# Nanobody variants against a bacterial nucleotidyltransferase domain-containing protein

The starting design is a 115-residue nanobody that lies across helices of its target, a bacterial nucleotidyltransferase domain-containing protein.

Target sequence: MRFGLSETEYEFITETIVKPLAAHGATVWCFGSRARGNNLRFSDLDLMVDAPADLQSQLDELAEQLVESNFPYKVDVVQLRNFAKAYLENFYRERVLWDSGLKSEKSQP

Starting design: EVQLVESGGGLVQTGDSLRLSCAASGSTSTPYSMAWFRQAPGKQRELVARVFSSGKIFYADFAKVRFTISRDTAKQTVYLQMSSLRPEDTAVYYCAVYIDLRQYWGQGTQVTVSS

Folding the sequences together gives this model.
């Protein structure tokens, strides 16, 4: 199970958050316990967004969509530009890329 | 300049079916996703179903059996077919579309299911 999520949960996050952000030039990483593989069953899902523009209002809207969708875990979506400097070393050490699946070029034989 | 026009709500009896429609218009490209939400009196708005441009669909647990979301990409229209309606389905149903990292909302259509 990727990031301690079921296949349906993983696909929901991929379609709802990661693909739209990647289509707008962002990179999305998982961090925290779900990236380390030592999460509890209902641990938060911690996502980092690295984007060329400030997307805070868009991310706030996405967070509201997730609450309204009854996703079973809290999803914390933060931007790298706003992340506290004291925690950056741990983030870089533990981060795992969330593959968007938006390969636009020959990814098939 | 995205505009959403919802239709199909109304007063029905327990056990009836209803089909909601929502057409998206404006100069925008195809929405990344189209969705239905509902808000019952005294409750928070909740997702009913969402369909993505990839064709993937997600349903809330209460909707999985009785509701079907579909879309017509040529018309940029999303539908919600509701079957076996119950009084607890009484709510304002909202269409939403997700374009360019922003979600746009319709004004809502009332569905009332009497005993």
């Amino acid at each position: 199970m990727r990031f301690g999520l079921s296949e349906t949960e993983y696909e929901f996050i991929t379609e709802t958050i990661v693909k739209p952000l990647a289509a707008h030039g962002a990179t999305v990483w998982c961090f925290g316990s779900r990236a380390r593989g030592n999460n509890l069953r209902f641990s938060d899902l911690d996502l980092m967004v690295d984007a060329p523009a400030d997307l805070q209002s868009q991310l706030d809207e996405l967070a509201e969509q997730l609450v309204e969708s009854n996703f079973p875990y809290k999803v914390d979506v933060v931007q790298l530009r706003n992340f506290a400097k004291a925690y950056l070393e741990n983030f870089y050490r533990e981060r795992v890329l969330w593959d968007s699946g938006l390969k636009s070029e020959k990814s098939q034989p | 300049e995205v505009q959403l026009v919802e239709s199909g709500g109304g007063l029905v009896q327990t056990g009836d079916s209803l089909r909601l429609s929502c057409a998206a218009s404006g100069s925008t490209s195809t929405p990344y996703s189209m969705a239905w939400f509902r808000q019952a009196p005294g409750k928070q708005r909740e997702l009913v179903a969402r369909v993505f441009s990839s064709g993937k669909i997600f349903y809330a647990d209460f909707a999985k059996v009785r509701f079907t979301i579909s879309r017509d990409t040529a018309k940029q229209t999303v539908y919600l077919q509701m079957s076996s309606l119950r009084p607890e389905d009484t709510a304002v149903y909202y269409c939403a579309v997700y374009i360019d990292l922003r979600q746009y909302w319709g004004q809502g259509t009332q569905v009332t299911v009497s005993s």

Numbering is sequential along each chain and follows no antibody scheme. CDR2 covers the target's E11 to T16, CDR1 touches its P20, and CDR3 reaches from P20 to Q65. The binder's framework residues F37, R45 and L47 meet the target's E68.

All structures and changes in binding here are predicted, not measured. Each variant is made from the baseline, the best design so far, and compared with it.

## Y32F

The Y32F variant is thought to leave the binder less able to bind, so it is set aside. In CDR1, Y32 rests against the target's P20. Phenylalanine keeps the ring and drops only the hydroxyl, yet the variant cannot be placed reliably. The P20 contact alone does not explain this.

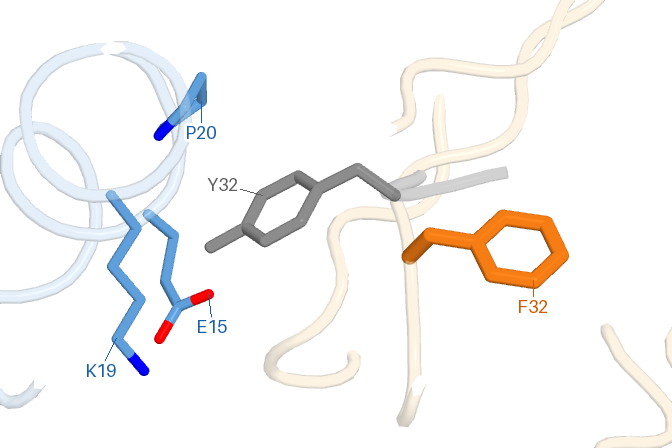
Y32F near the target's E15, K19 and P20, with the old side chain gray, the new one orange and target residues blue. Dashes in these pictures mark polar contacts in a single prediction; the text goes by what most predictions agree on, which may be fewer bonds.

## F52V and Y98L

Our calculations indicate that F52V with Y98L strongly favors complex formation, and the pair becomes the baseline. In CDR2, V52 keeps the phenylalanine's contact with the target's E15 but gives up T16. In CDR3, L98 touches the target's P20 and L62, as the tyrosine did.

The binder's F58 moves off the target's T8 and onto T16, its R50 gains a hydrogen bond to S69, and its R102 meets Q58. Smaller side chains may let the surfaces settle together, though neither mutation can be credited alone.

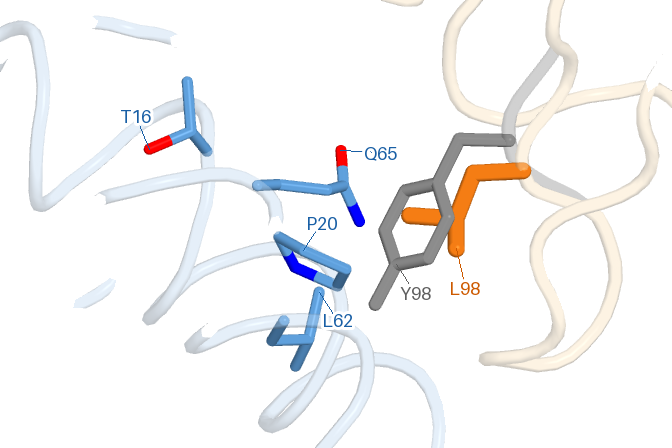
Y98L beside the target's T16, P20, L62 and Q65.

## L101I

Our model estimates that L101I greatly diminishes binding, and the baseline stands. L101 of CDR3 nestles among the target's P20, L21, H24, L55 and Q58, while the isoleucine variant finds no dependable position. Isoleucine is equally hydrophobic but branches nearer the backbone, so shape probably matters here.

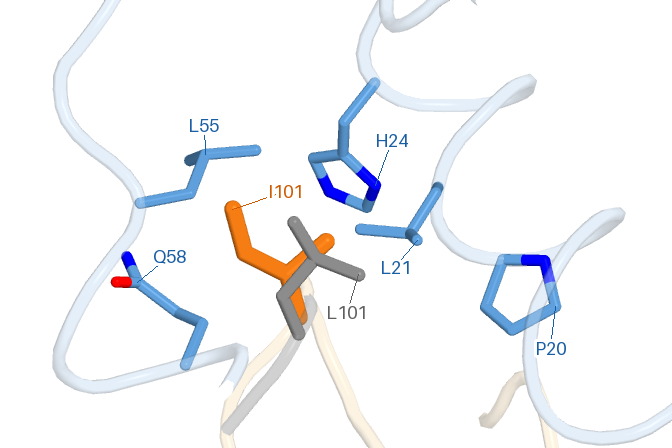
L101I, laid onto the earlier design's pose, among the target's P20, L21, H24, L55 and Q58.

## Q103T

With Q103T, the binder is predicted to grip the target far more tightly, and the mutation is carried forward. This CDR3 position keeps its backbone hydrogen bond to the target's E61 and its hydrogen bond to Q65, but no longer packs against Q65.

The binder's F37 now touches Q65 and its R45 gains a salt bridge to E64, while its R50 loses the bond to S69. The shorter polar side chain may give the framework room to approach this helix.

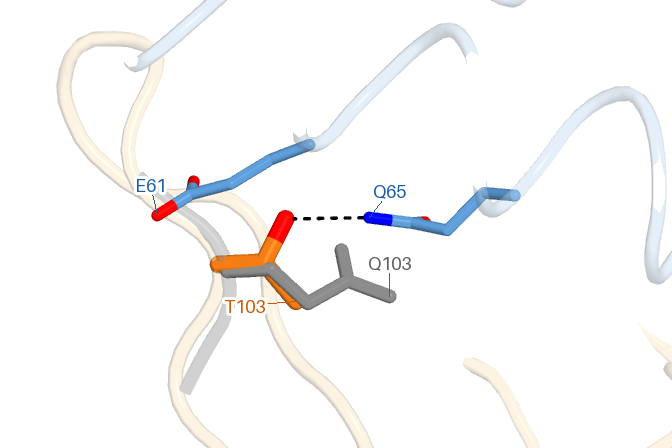
Q103T beside the target's E61 and Q65.

## K56Y and D100Y

K56Y with D100Y is thought to leave the binder far less able to bind, and both are dropped. In the baseline, K56 of CDR2 forms a salt bridge with the target's E11, and D100 of CDR3 only grazes its H24. The variant's placement is uncertain. Tyrosine cannot replace the salt bridge, but either mutation could be responsible.

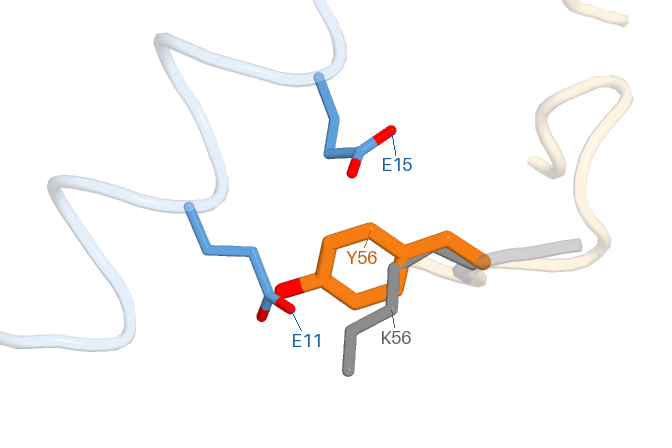
K56Y, laid onto the earlier design's pose, near the target's E11 and E15.

## F58W and R102P

Our calculations indicate that F58W with R102P strongly disfavors complex formation, so the baseline is kept. F58 of CDR2 lies against the target's E11, F12, E15 and T16. R102 of CDR3 touches the target's Q58 and pairs with its E61. No reliable complex emerges. Tryptophan may crowd its site, while proline removes a charge and constrains the loop; their effects cannot be separated.

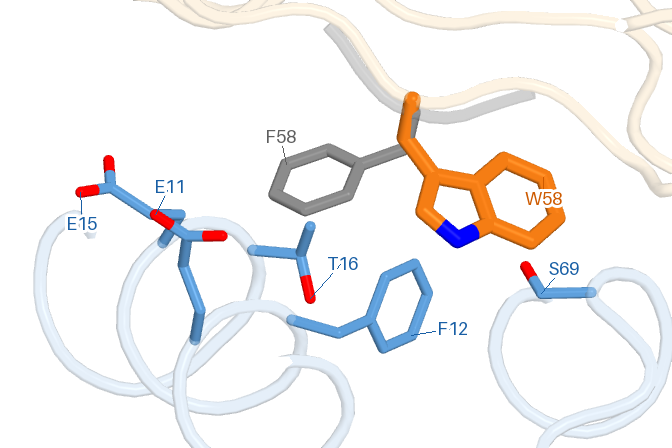
F58W, laid onto the earlier design's pose, with the target's E11, F12, E15, T16 and S69.

## S54K

Our model estimates that S54K sharply diminishes binding, and it is not kept. S54 of CDR2 hydrogen-bonds to the target's E15. Lysine could in principle pair with that glutamate, but the variant has no well-defined position. The spacing probably suits a short donor better.

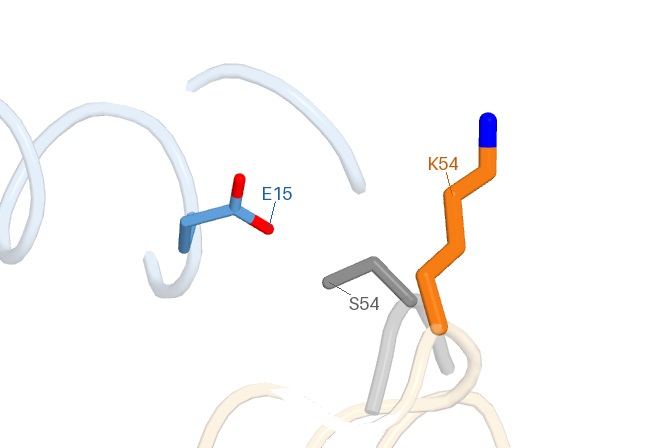
S54K, laid onto the earlier design's pose, beside the target's E15.

## Y32R

With Y32R, the predicted grip is far looser, so tyrosine stays. In this baseline, Y32 hydrogen-bonds to the backbone of the target's E15 as well as touching P20. The arginine variant cannot be placed with confidence. Arginine can donate hydrogen bonds, but its flexible chain may replace the ring poorly.

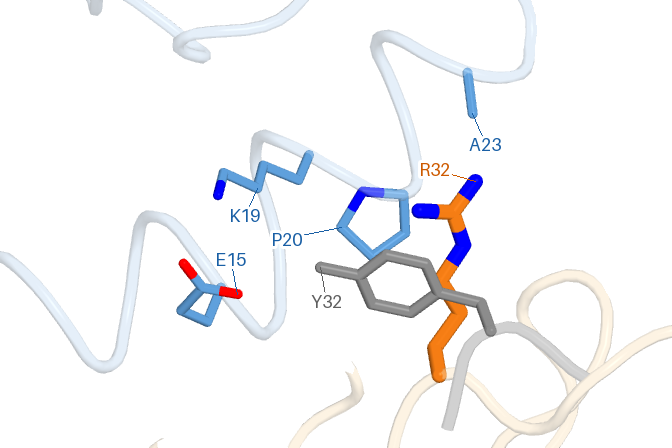
Y32R near the target's E15, K19, P20 and A23.

## Y32D and V52F

Y32D with V52F is thought to leave the binder much less able to bind, and neither is kept. D32 still touches the target's P20 but loses the bond to the E15 backbone. F52 regains the target's T16 as the binder's F58 loses it, suggesting that the rings compete for space. The binder's R45 also loses its salt bridge to E64. Neither mutation can be blamed alone.

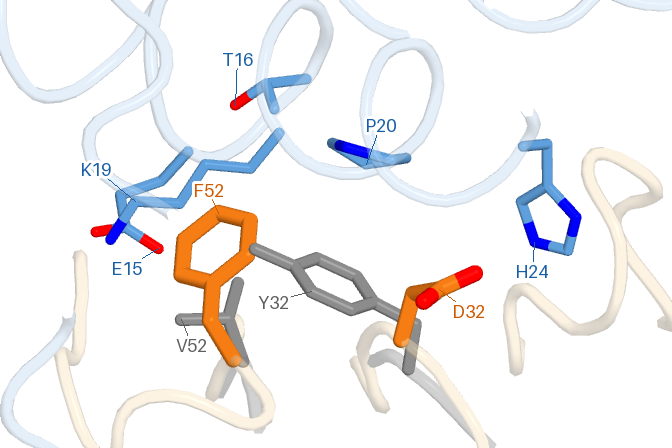
Y32D and V52F with the target's E15, T16, K19, P20 and H24.

## R102Y

Our calculations indicate that R102Y strongly disfavors complex formation, and the baseline stands. Arginine lies along the target's Q58 and forms a salt bridge with its E61, whereas the tyrosine variant has no trustworthy placement. A neutral ring offers packing surface, so the missing charge is a likely cause.

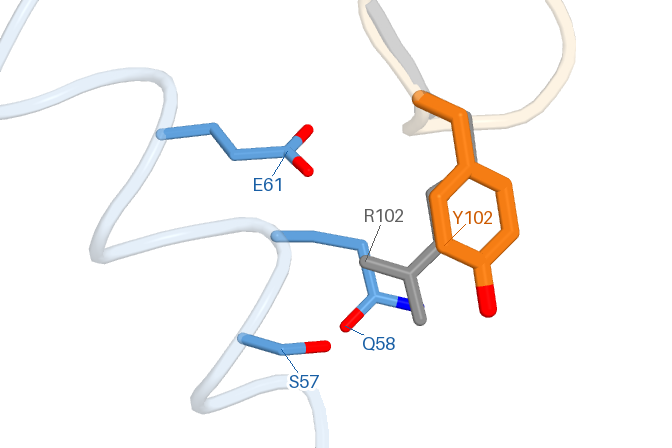
R102Y, laid onto the earlier design's pose, near the target's S57, Q58 and E61.

## F58H

Our model estimates that F58H greatly diminishes binding, so phenylalanine stays. The variant's position is unresolved. Histidine is smaller and more polar, and probably covers the target's F12 and neighboring E11, E15 and T16 less well.

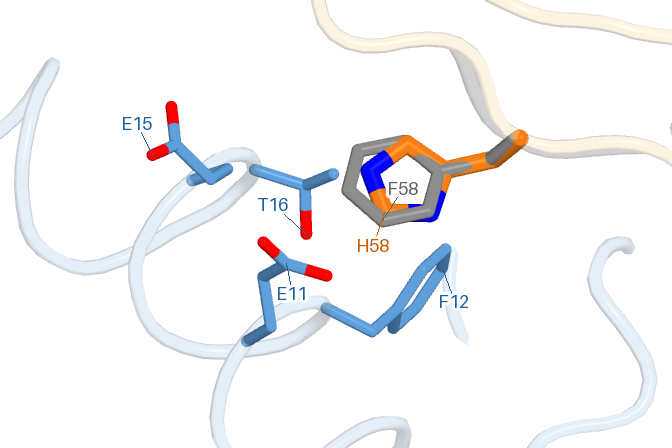
F58H, laid onto the earlier design's pose, against the target's E11, F12, E15 and T16.

## D100Y and R102S

With D100Y and R102S, the binder is expected to grip far more loosely, and both are set aside. No dependable complex is found. Serine cannot reproduce the arginine's salt bridge to the target's E61, and tyrosine adds bulk near its H24. Either could contribute.

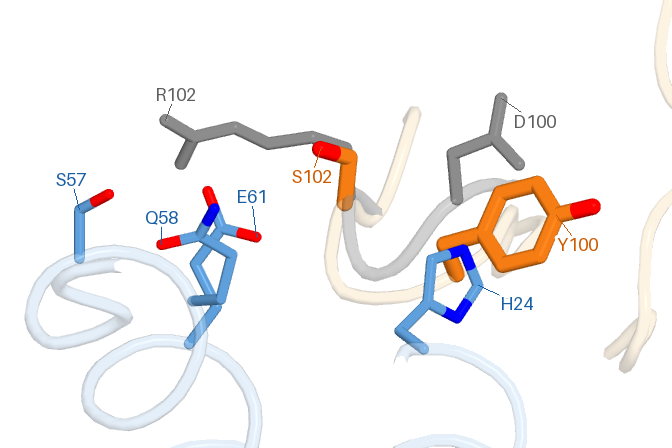
D100Y and R102S, laid onto the earlier design's pose, with the target's H24, S57, Q58 and E61.

## R102N

The R102N variant is thought to be far less able to bind, so arginine stays. Its placement is unreliable. Asparagine is polar but short and neutral, and like every replacement tried here, it lacks a charge to pair with the target's E61.

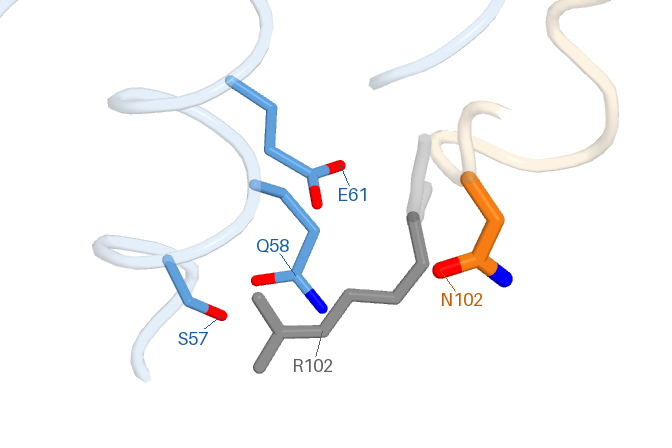
R102N near the target's S57, Q58 and E61.

## D100A

Our calculations indicate that D100A strongly disfavors complex formation, and it is dropped. The alanine variant cannot be positioned reliably, although D100 merely brushes the target's H24. So slight a contact does not explain the result.

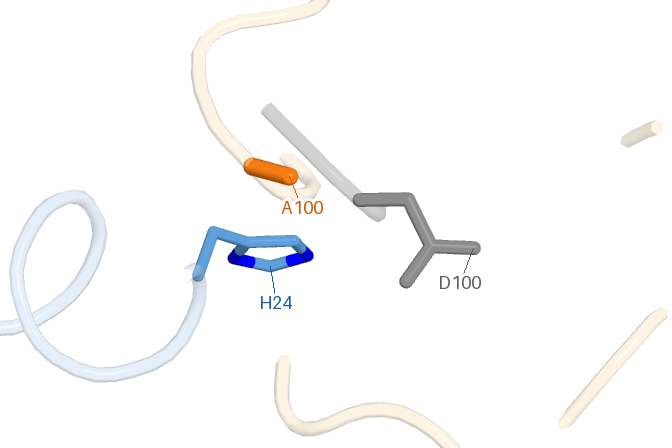
D100A, laid onto the earlier design's pose, near the target's H24.

## Y32L

Our model estimates that Y32L greatly diminishes binding, and the baseline is kept. Leucine still touches the target's P20 but cannot bond to the E15 backbone, and the binder's R45 loses its salt bridge to E64. Taken together, the variants at this position suggest that both ring and hydroxyl matter.

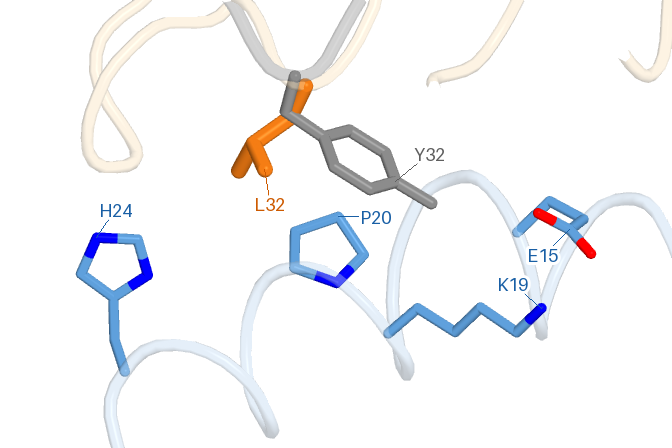
Y32L near the target's E15, K19, P20 and H24.

## D100G

With D100G, the predicted grip is far looser, so aspartate stays. Glycine removes the side chain that skims the target's H24, and the complex is again poorly defined. Aspartate may help shape CDR3 for the neighboring L101 and R102, though the contacts do not show this.

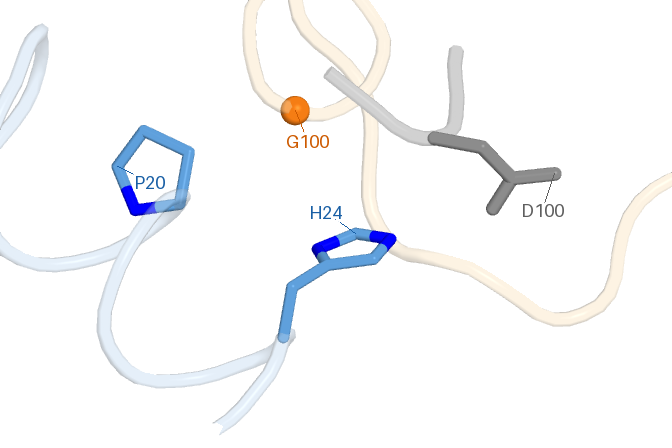
D100G, laid onto the earlier design's pose, near the target's P20 and H24.

## The final design and what the target wants

The best design carries F52V, Y98L and Q103T. It is predicted to bind far better than the start, with a confidently modelled interface.

Final design: EVQLVESGGGLVQTGDSLRLSCAASGSTSTPYSMAWFRQAPGKQRELVARVVSSGKIFYADFAKVRFTISRDTAKQTVYLQMSSLRPEDTAVYYCAVLIDLRTYWGQGTQVTVSS

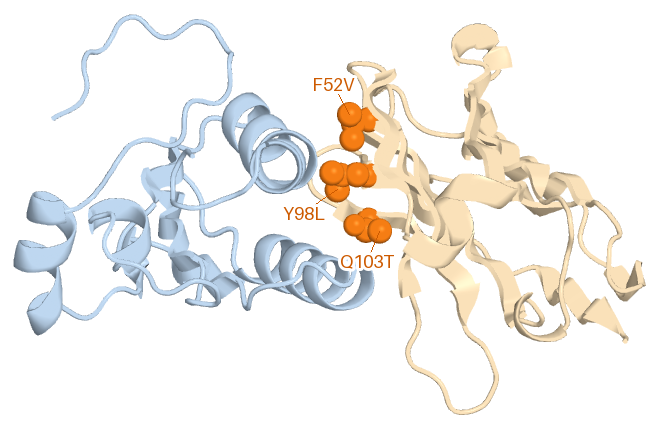
The final complex, with the target pale blue, the binder pale orange and side chains that differ from the start as orange spheres.

Along the target's E11 to P20 stretch, the predictions favor the binder's Y32 for its ring and hydroxyl, a short donor at 54 and phenylalanine at 58. The binder's K56 pairs with E11, though it is not tested alone. Around the target's P20, the predictions favor leucine at binder position 101 and the smaller V52 and L98 as a pair.

Along the target's E61 to E68 stretch, they favor a long, positive R102 and a short, polar T103. The binder's F37, R45, L47, R50 and W105 also contact this helix, but are untested.

The predictions argue against a neutral residue at 102, lysine at 54, replacing Y32 and stripping back D100, despite its slight contact. Even conservative mutations such as L101I and F58H are predicted to cost a great deal.